The target is a four helix bundle protein from Bacteroidota: MHNYQELKIWQEGRKLVKEIYLISAGFPKEEMYGLTSQIRRAAVSVPSNIAEETGRASDVEFQRFLDFALGSLFELETQTILANDLEYLKTEDFERVSLMIKSLIKMIVKFKSIL

The starting design is a 68-residue minibinder: WEEFFARIALRIPAMTPGGDLGIVAEELIEIFNLDPNEERDRKKIEYALQLASGQISKDEAVELLRRL

Structure prediction before any mutation:
Amino acid sequence: MHNYQELKIWQEGRKLVKEIYLISAGFPKEEMYGLTSQIRRAAVSVPSNIAEETGRASDVEFQRFLDFALGSLFELETQTILANDLEYLKTEDFERVSLMIKSLIKMIVKFKSIL
Amino acid sequence: WEEFFARIALRIPAMTPGGDLGIVAEELIEIFNLDPNEERDRKKIEYALQLASGQISKDEAVELLRRL
């Protein structure tokens, strides 16, 4: 396993990406290059920014990438709310993904405080 | 990576006013998704506790971790 892959925040980010792809597959085809594309890009950015730790970049640099990951999570949360407002999501899917997003935000904030 | 793990282990006690070493294991399990029932991960936790308590140096901890 690569070093960043041992981090729980990365592993949870990976699970979130899968969930976003699954729930957005049901979005109207008109959104393929709109909301669907945007929400998937925000989701992929989360574990991607965590993985930017490439080797032993300084803790300061790592914190910057964790801030980018947080920004992507806030964007993703907003897009998930918008999708729900447009009735693209089942209530249970919206609630499940919202909890996953909030949990990962808390985990990343806590991890940053240790760095 | 082993040095990063050791560095995190040393920083965790500063998160508690009481300096409880029990928090070291819990936080490492959460951060690195360790399984305390798996022998390799149990040894990582053991070496981290020895490091945080001052029983071994950082260099000693890193060497032990690399041997896993």

The site combines a hydrophobic patch (target Phe62, Phe111, Ile114 and Leu115) with a more polar stretch from Asn3 to Gln11. Binder Phe4, Ile8 and Ile31 cover the patch, while Trp1, Phe32 and Asn33 meet the stretch. Target Asp59 and Lys110 provide salt bridges. All structures and binding effects here are computed, not measured.

## Mutant 1: Trp1Thr + Glu3Asp + Phe4Asp

At the binder's N-terminus, Trp1 lies against target Asn3, Tyr4, Glu6 and Leu7, hydrogen bonding to Glu6. In helix 1, Glu3 has no steady partner and Phe4 touches target Phe62, Phe111 and Leu115.

The mutant comes out far behind the start in the prediction, with no reliable placement on the target. Losing the aromatic rings probably removes important packing, though the changes are not separated.

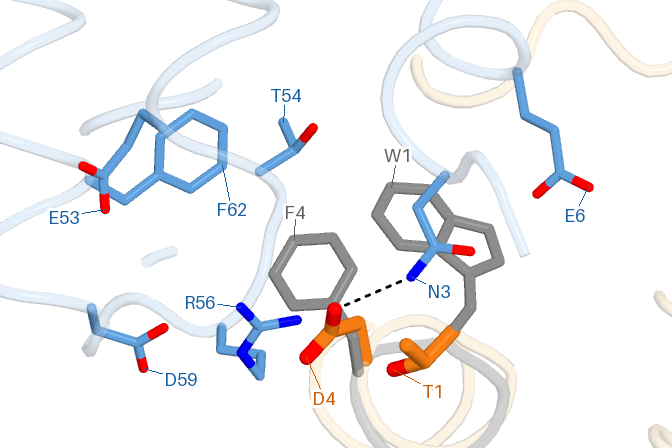
Trp1Thr and Phe4Asp, with old side chains gray and new ones orange, near blue target residues including Asn3, Glu6 and Phe62. Throughout, dashed lines are the polar contacts of just the one model drawn; only those that persist from model to model count as bonds in the text.

## Mutant 2: Glu27Asp + Ile29Leu + Asn37Asp

Glu27 in helix 2 forms a salt bridge with target Lys110; binder Ile29 and loop residue Asn37 make no lasting contact.

Together the changes are predicted to impair binding, and the binding geometry becomes uncertain. Aspartate keeps the charge but may be too short to reach Lys110; the other changes could also contribute.

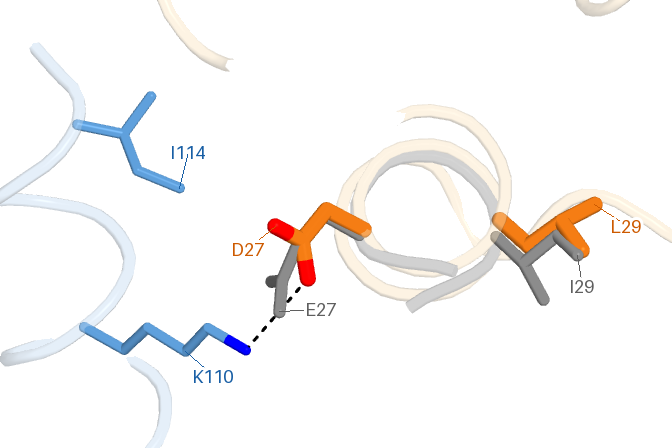
Glu27Asp and Ile29Leu with target Lys110 and Ile114.

## Mutant 3: Arg11Asn + Asn33Thr + Lys44Arg

Arg11 in helix 1 pairs with target Asp59 and touches Ile114. Loop residue Asn33 contacts target Lys8 and hydrogen bonds to Gln11, while Lys44 in helix 3 only grazes target Glu6.

This combination is predicted to improve binding greatly and becomes the best design so far. Asn11 trades the salt bridge for a hydrogen bond to the target's Ile114 backbone, Thr33 adds one to the Glu6 backbone, and Arg44 forms a salt bridge with Glu6. These bonds seem to outweigh losses elsewhere: binder Met15 and Ile31 leave target Ile114, and Glu30 leaves target Lys110.

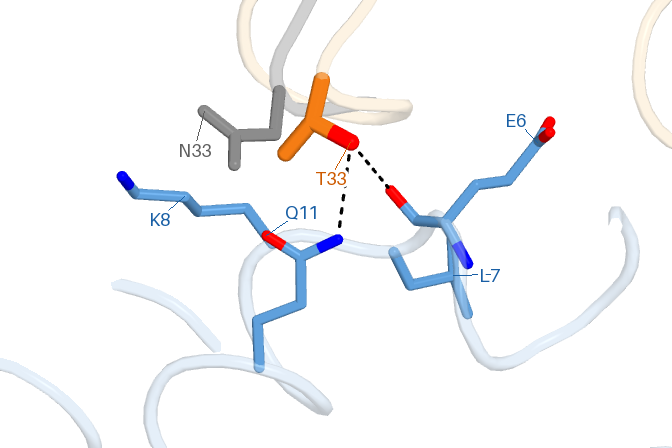
Asn33Thr with target Glu6, Leu7, Lys8 and Gln11.

## Mutant 4: Met15Gln

Met15, in helix 1, now rests on target Ser113. Glutamine leaves predicted binding about the same and is not kept. It touches target Ile114 and hydrogen bonds to its backbone, a gain perhaps offset by the cost of taking water away from the amide.

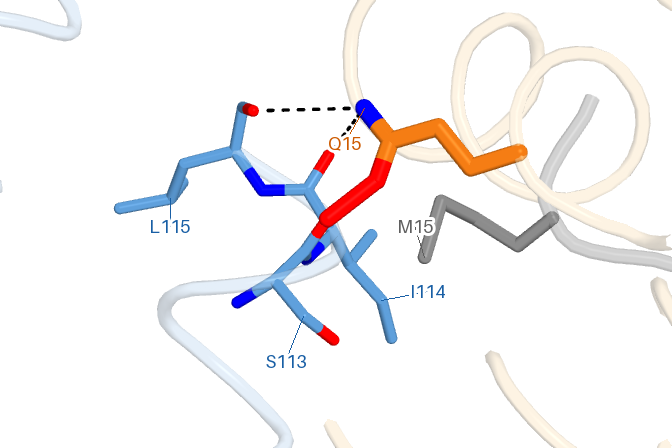
Met15Gln with target Ser113, Ile114 and Leu115.

## Mutant 5: Gly22Asn

Gly22 sits in helix 2 without a steady target contact. The mutant comes out ahead in the prediction and is carried forward. Asn22 has no partner on the target either, so contacts do not explain the gain; replacing a flexible glycine may steady the binder.

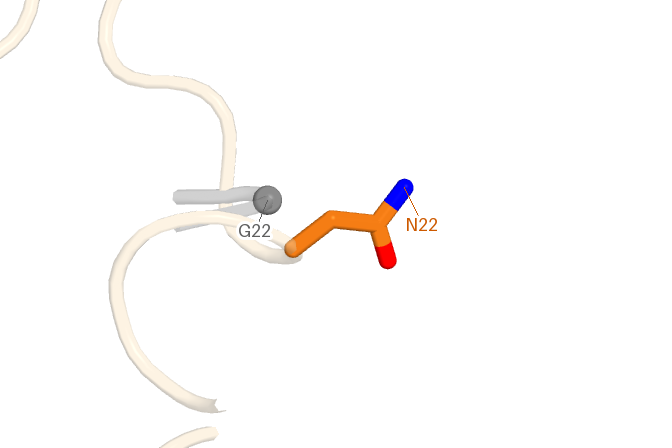
Gly22Asn, with no target residue close enough to draw.

## Mutant 6: Phe32Asn + Thr33Asp + Arg44Tyr

Phe32, ending helix 2, lies against target Glu6 and Leu7. Thr33 hydrogen bonds to target Glu6 and Gln11, and Arg44 pairs with Glu6.

Replacing them is predicted to impair binding severely, and no dependable complex emerges. Removing a positive charge and adding a negative one near Glu6 plausibly causes repulsion, compounded by the loss of Phe32's ring.

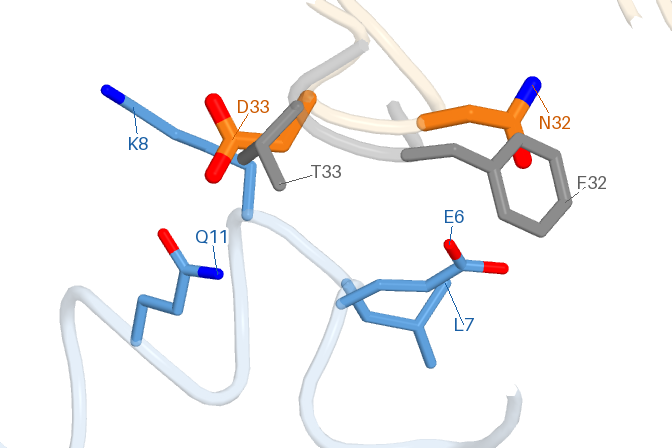
Thr33Asp and Phe32Asn, overlaid on the earlier design's pose, with target Glu6, Leu7, Lys8 and Gln11.

## Mutant 7: Asp59Ser

The binder's own Asp59, in helix 4, has no regular contact with the target. The prediction is essentially unchanged, so aspartate stays. Serine also finds no partner, as expected away from the interface.

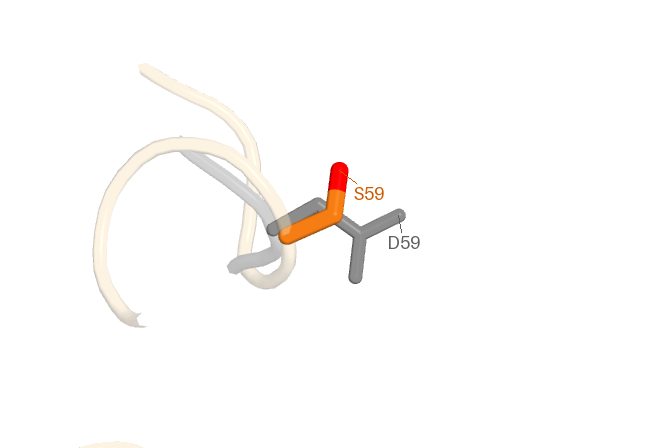
Binder Asp59Ser, with no target residue within drawing range.

## Mutant 8: Phe4Trp

Binder Phe4 nestles among target Phe62, Phe111 and Leu115. Enlarging it is predicted to impair binding.

Trp4 keeps target Phe62 but exchanges Phe111 and Leu115 for contact with Glu53 and a hydrogen bond to Asp59. Binder Ile8 and Ile31 gain contacts on the patch, evidently without compensating. The larger ring probably fits this hydrophobic spot less well.

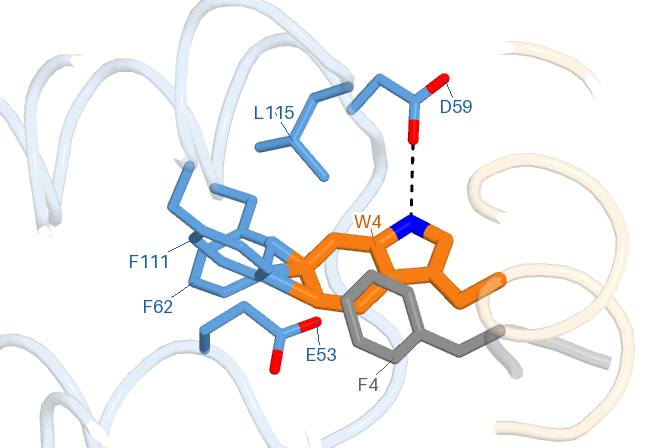
Phe4Trp with target Glu53, Asp59, Phe62, Phe111 and Leu115.

## Mutant 9: Thr33Asn

Thr33 touches target Lys8 and hydrogen bonds to Gln11 and the Glu6 backbone. With the original asparagine restored, the design comes out behind in the prediction. Asn33 retains the Lys8 and Gln11 contacts but lacks the backbone bond, suggesting that this bond is threonine's advantage.

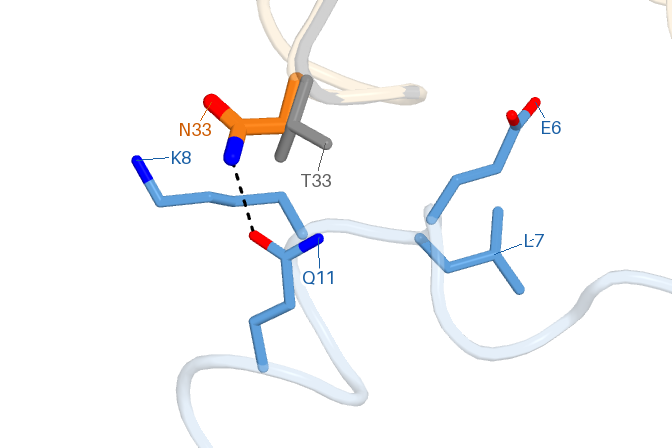
Thr33Asn with target Glu6, Leu7, Lys8 and Gln11.

## Mutant 10: Asn11Tyr + Glu27Phe + Glu30Tyr

Asn11 bonds to the target's Ile114 backbone. In helix 2, Glu27 pairs with target Lys110, and Glu30 brushes target Lys8 and Met107.

The prediction puts this mutant far behind, without a trustworthy docked position. The bulky rings may crowd the interface while sacrificing polar bonds, but no single change can be blamed.

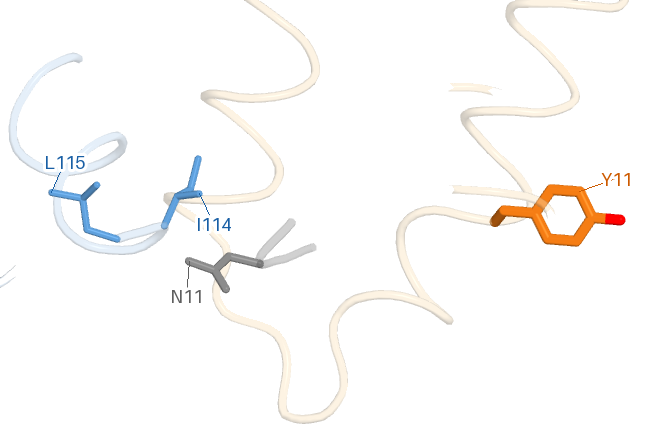
Asn11Tyr, overlaid on the earlier design's pose, with target Ile114 and Leu115.

## Mutant 11: Trp1His

Trp1 spreads across target His2, Asn3, Tyr4, Glu6 and Leu7. Histidine here is predicted to impair binding.

His1 preserves the hydrogen bond to Glu6 but otherwise rests only on Asn3, while binder Phe4 picks up target Glu53. Tryptophan's broad surface therefore seems to matter beyond its hydrogen bond.

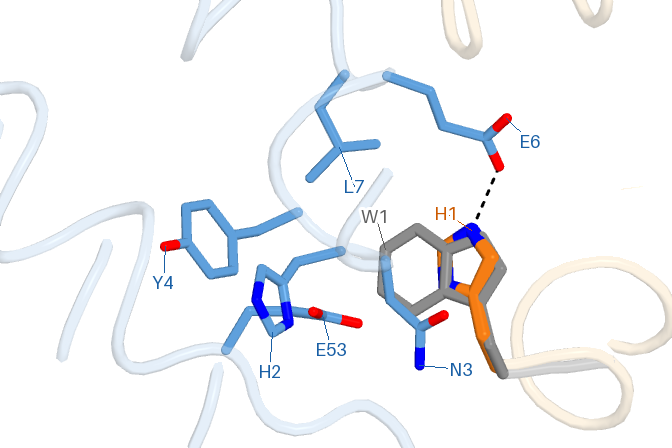
Trp1His with target His2, Asn3, Tyr4, Glu6, Leu7 and Glu53.

## Mutant 12: Arg44Lys

Arg44 forms a salt bridge with target Glu6. Returning to lysine leaves the design far behind in the prediction.

The salt bridge survives, yet binder Trp1 and Phe32 stop packing against Glu6. Arginine's flat guanidinium group may hold the glutamate where those rings can reach it, something charge alone would not ensure.

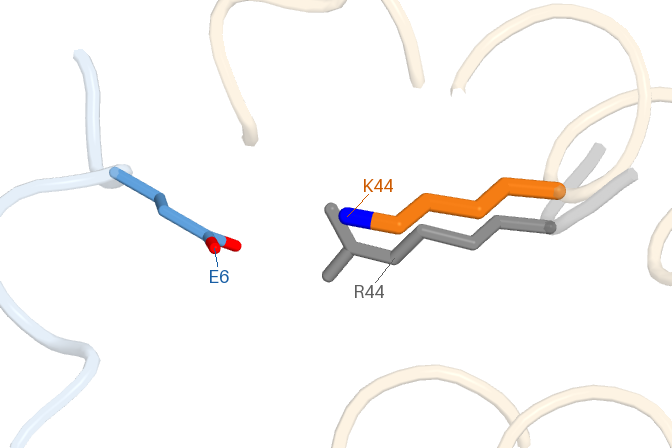
Arg44Lys with target Glu6.

## Mutant 13: Asn11Phe + Glu30Tyr + Arg40Lys

Asn11 bonds to target Ile114, Glu30 skims target Lys8 and Met107, and Arg40 in helix 3 touches and hydrogen bonds to target His2.

These changes are predicted to impair binding greatly, leaving the binder's placement unresolved. Phenylalanine cannot make asparagine's side-chain hydrogen bond, which is one possible cause. However, mutant 10 also combines a ring at position 11 with Glu30Tyr, so their effects remain entangled.

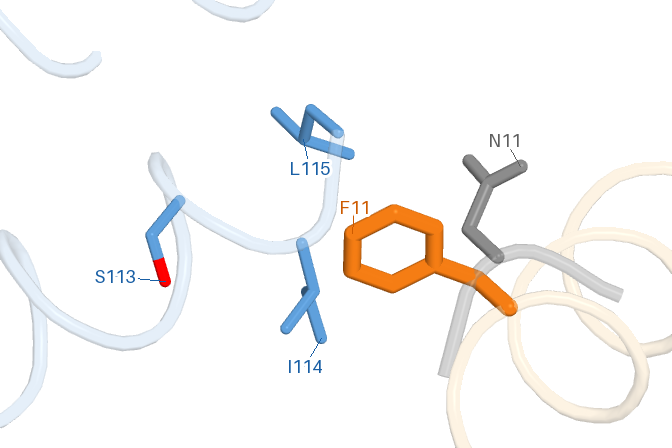
Asn11Phe with target Ser113, Ile114 and Leu115.

## Mutant 14: Met15Ile

In the best design so far, Met15 touches target Ser113 and Ile114. Isoleucine comes out about level in the prediction and is not adopted. The shorter, branched side chain contacts only Ile114, suggesting that reaching Ser113 adds little.

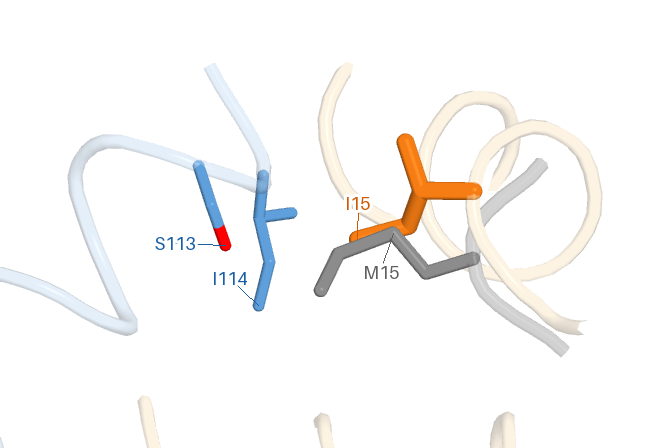
Met15Ile with target Ser113 and Ile114.

## Mutant 15: Met15Leu

Leucine replaces the same methionine beside target Ser113 and Ile114. Predicted binding hardly moves, and Met15 stays. Leu15 touches Ile114, while binder Arg44 gains contact with target His2. With glutamine, isoleucine and leucine all tolerated, position 15 appears undemanding.

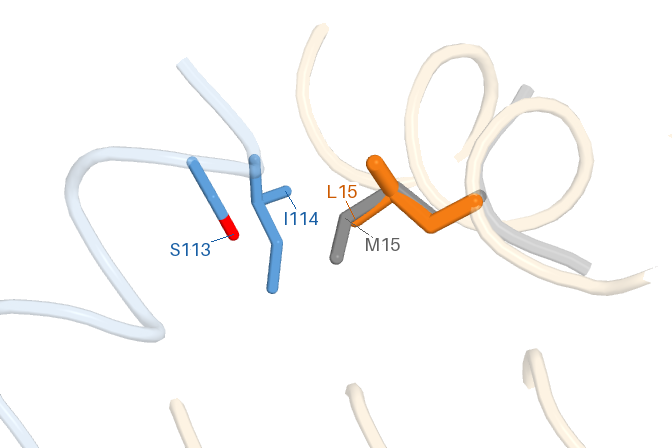
Met15Leu with target Ser113 and Ile114.

## Mutant 16: Leu34Ile

Leu34, in the loop after helix 2, makes only glancing contact with target Glu6. Its isomer is predicted to impair binding.

Ile34 is equally peripheral, but the surrounding interface shifts. Binder Ile29, Glu30 and Ile31 gain contacts with target Lys8, Lys110 and Ile114, respectively. Meanwhile Thr33 loses its Lys8 packing and its hydrogen bond to target Gln11, and Trp1 loses its Glu6 packing. Branching close to the backbone may distort the loop.

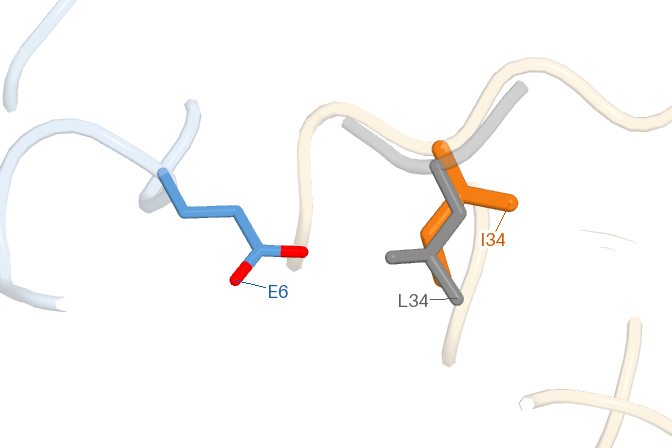
Leu34Ile with target Glu6.

## Mutant 17: Pro13His

Pro13 lies within helix 1 and has no persistent target contact. Histidine is predicted to improve binding, making this the best design so far.

His13 does not engage the target either, but neighbouring Ile12 now reaches target Ile114. Proline disrupts helical hydrogen bonding, so removing it may let the helix settle against the target.

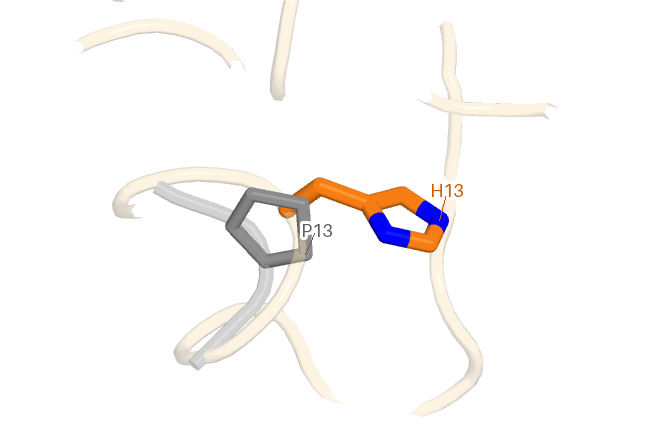
Pro13His, with no target residue near enough to show.

## Mutant 18: Thr33Asn + Arg44Lys + Lys58Gln

Thr33 and Arg44 hold target Glu6 by its backbone and side chain, while Lys58 in helix 4 has no steady partner. The mutant falls far behind in the prediction.

Lys44 keeps the salt bridge and Gln58 stays unengaged, but Asn33 lacks the backbone bond. Binder Trp1 also loses target Tyr4, and Phe32 loses Glu6. The reversions at 33 and 44 probably explain the drop, since each is unfavorable alone.

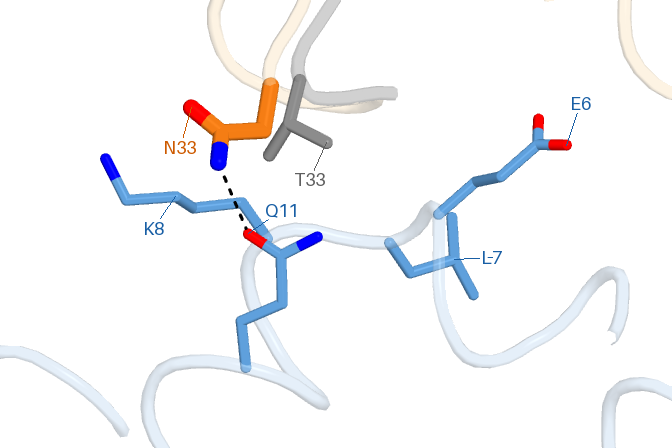
Thr33Asn beside target Glu6, Leu7, Lys8 and Gln11.

## What this target wants

The best design overall carries Arg11Asn + Pro13His + Gly22Asn + Asn33Thr + Lys44Arg: WEEFFARIALNIHAMTPGGDLNIVAEELIEIFTLDPNEERDRKRIEYALQLASGQISKDEAVELLRRL

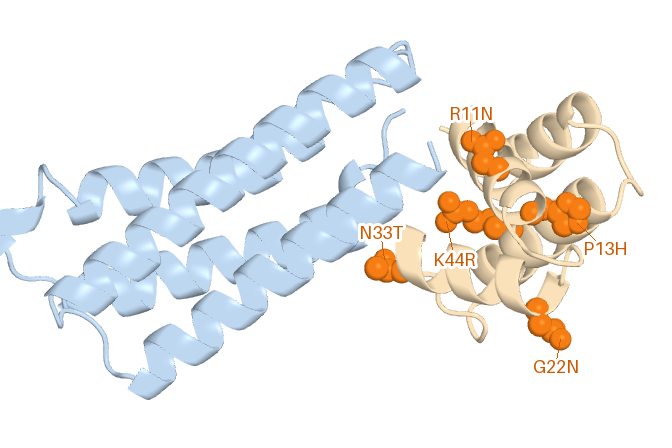
The final complex, with the target pale blue, the binder pale orange and side chains that differ from the start as orange spheres.

This design comes out far ahead of the start in the prediction, with a confidently modelled interface.

Around target Glu6, the predictions favor a broad tryptophan at binder position 1, threonine at 33 to reach the target backbone, and arginine over lysine at 44. On the hydrophobic patch, they favor phenylalanine over tryptophan at 4. Single changes support each preference. Binder Asn11, bonding to the target's Ile114 backbone, Glu27, pairing with target Lys110, and Phe32, covering target Leu7, also look useful, but are tested only in combinations.

Away from direct contact, the predictions favor histidine over proline at 13 and asparagine over glycine at 22, while positions 15 and 59 tolerate the changes tried. They argue against stripping the N-terminal aromatics, crowding rings into positions 11, 27 and 30, making the surface facing Glu6 more acidic, or disturbing the loop with isoleucine at 34.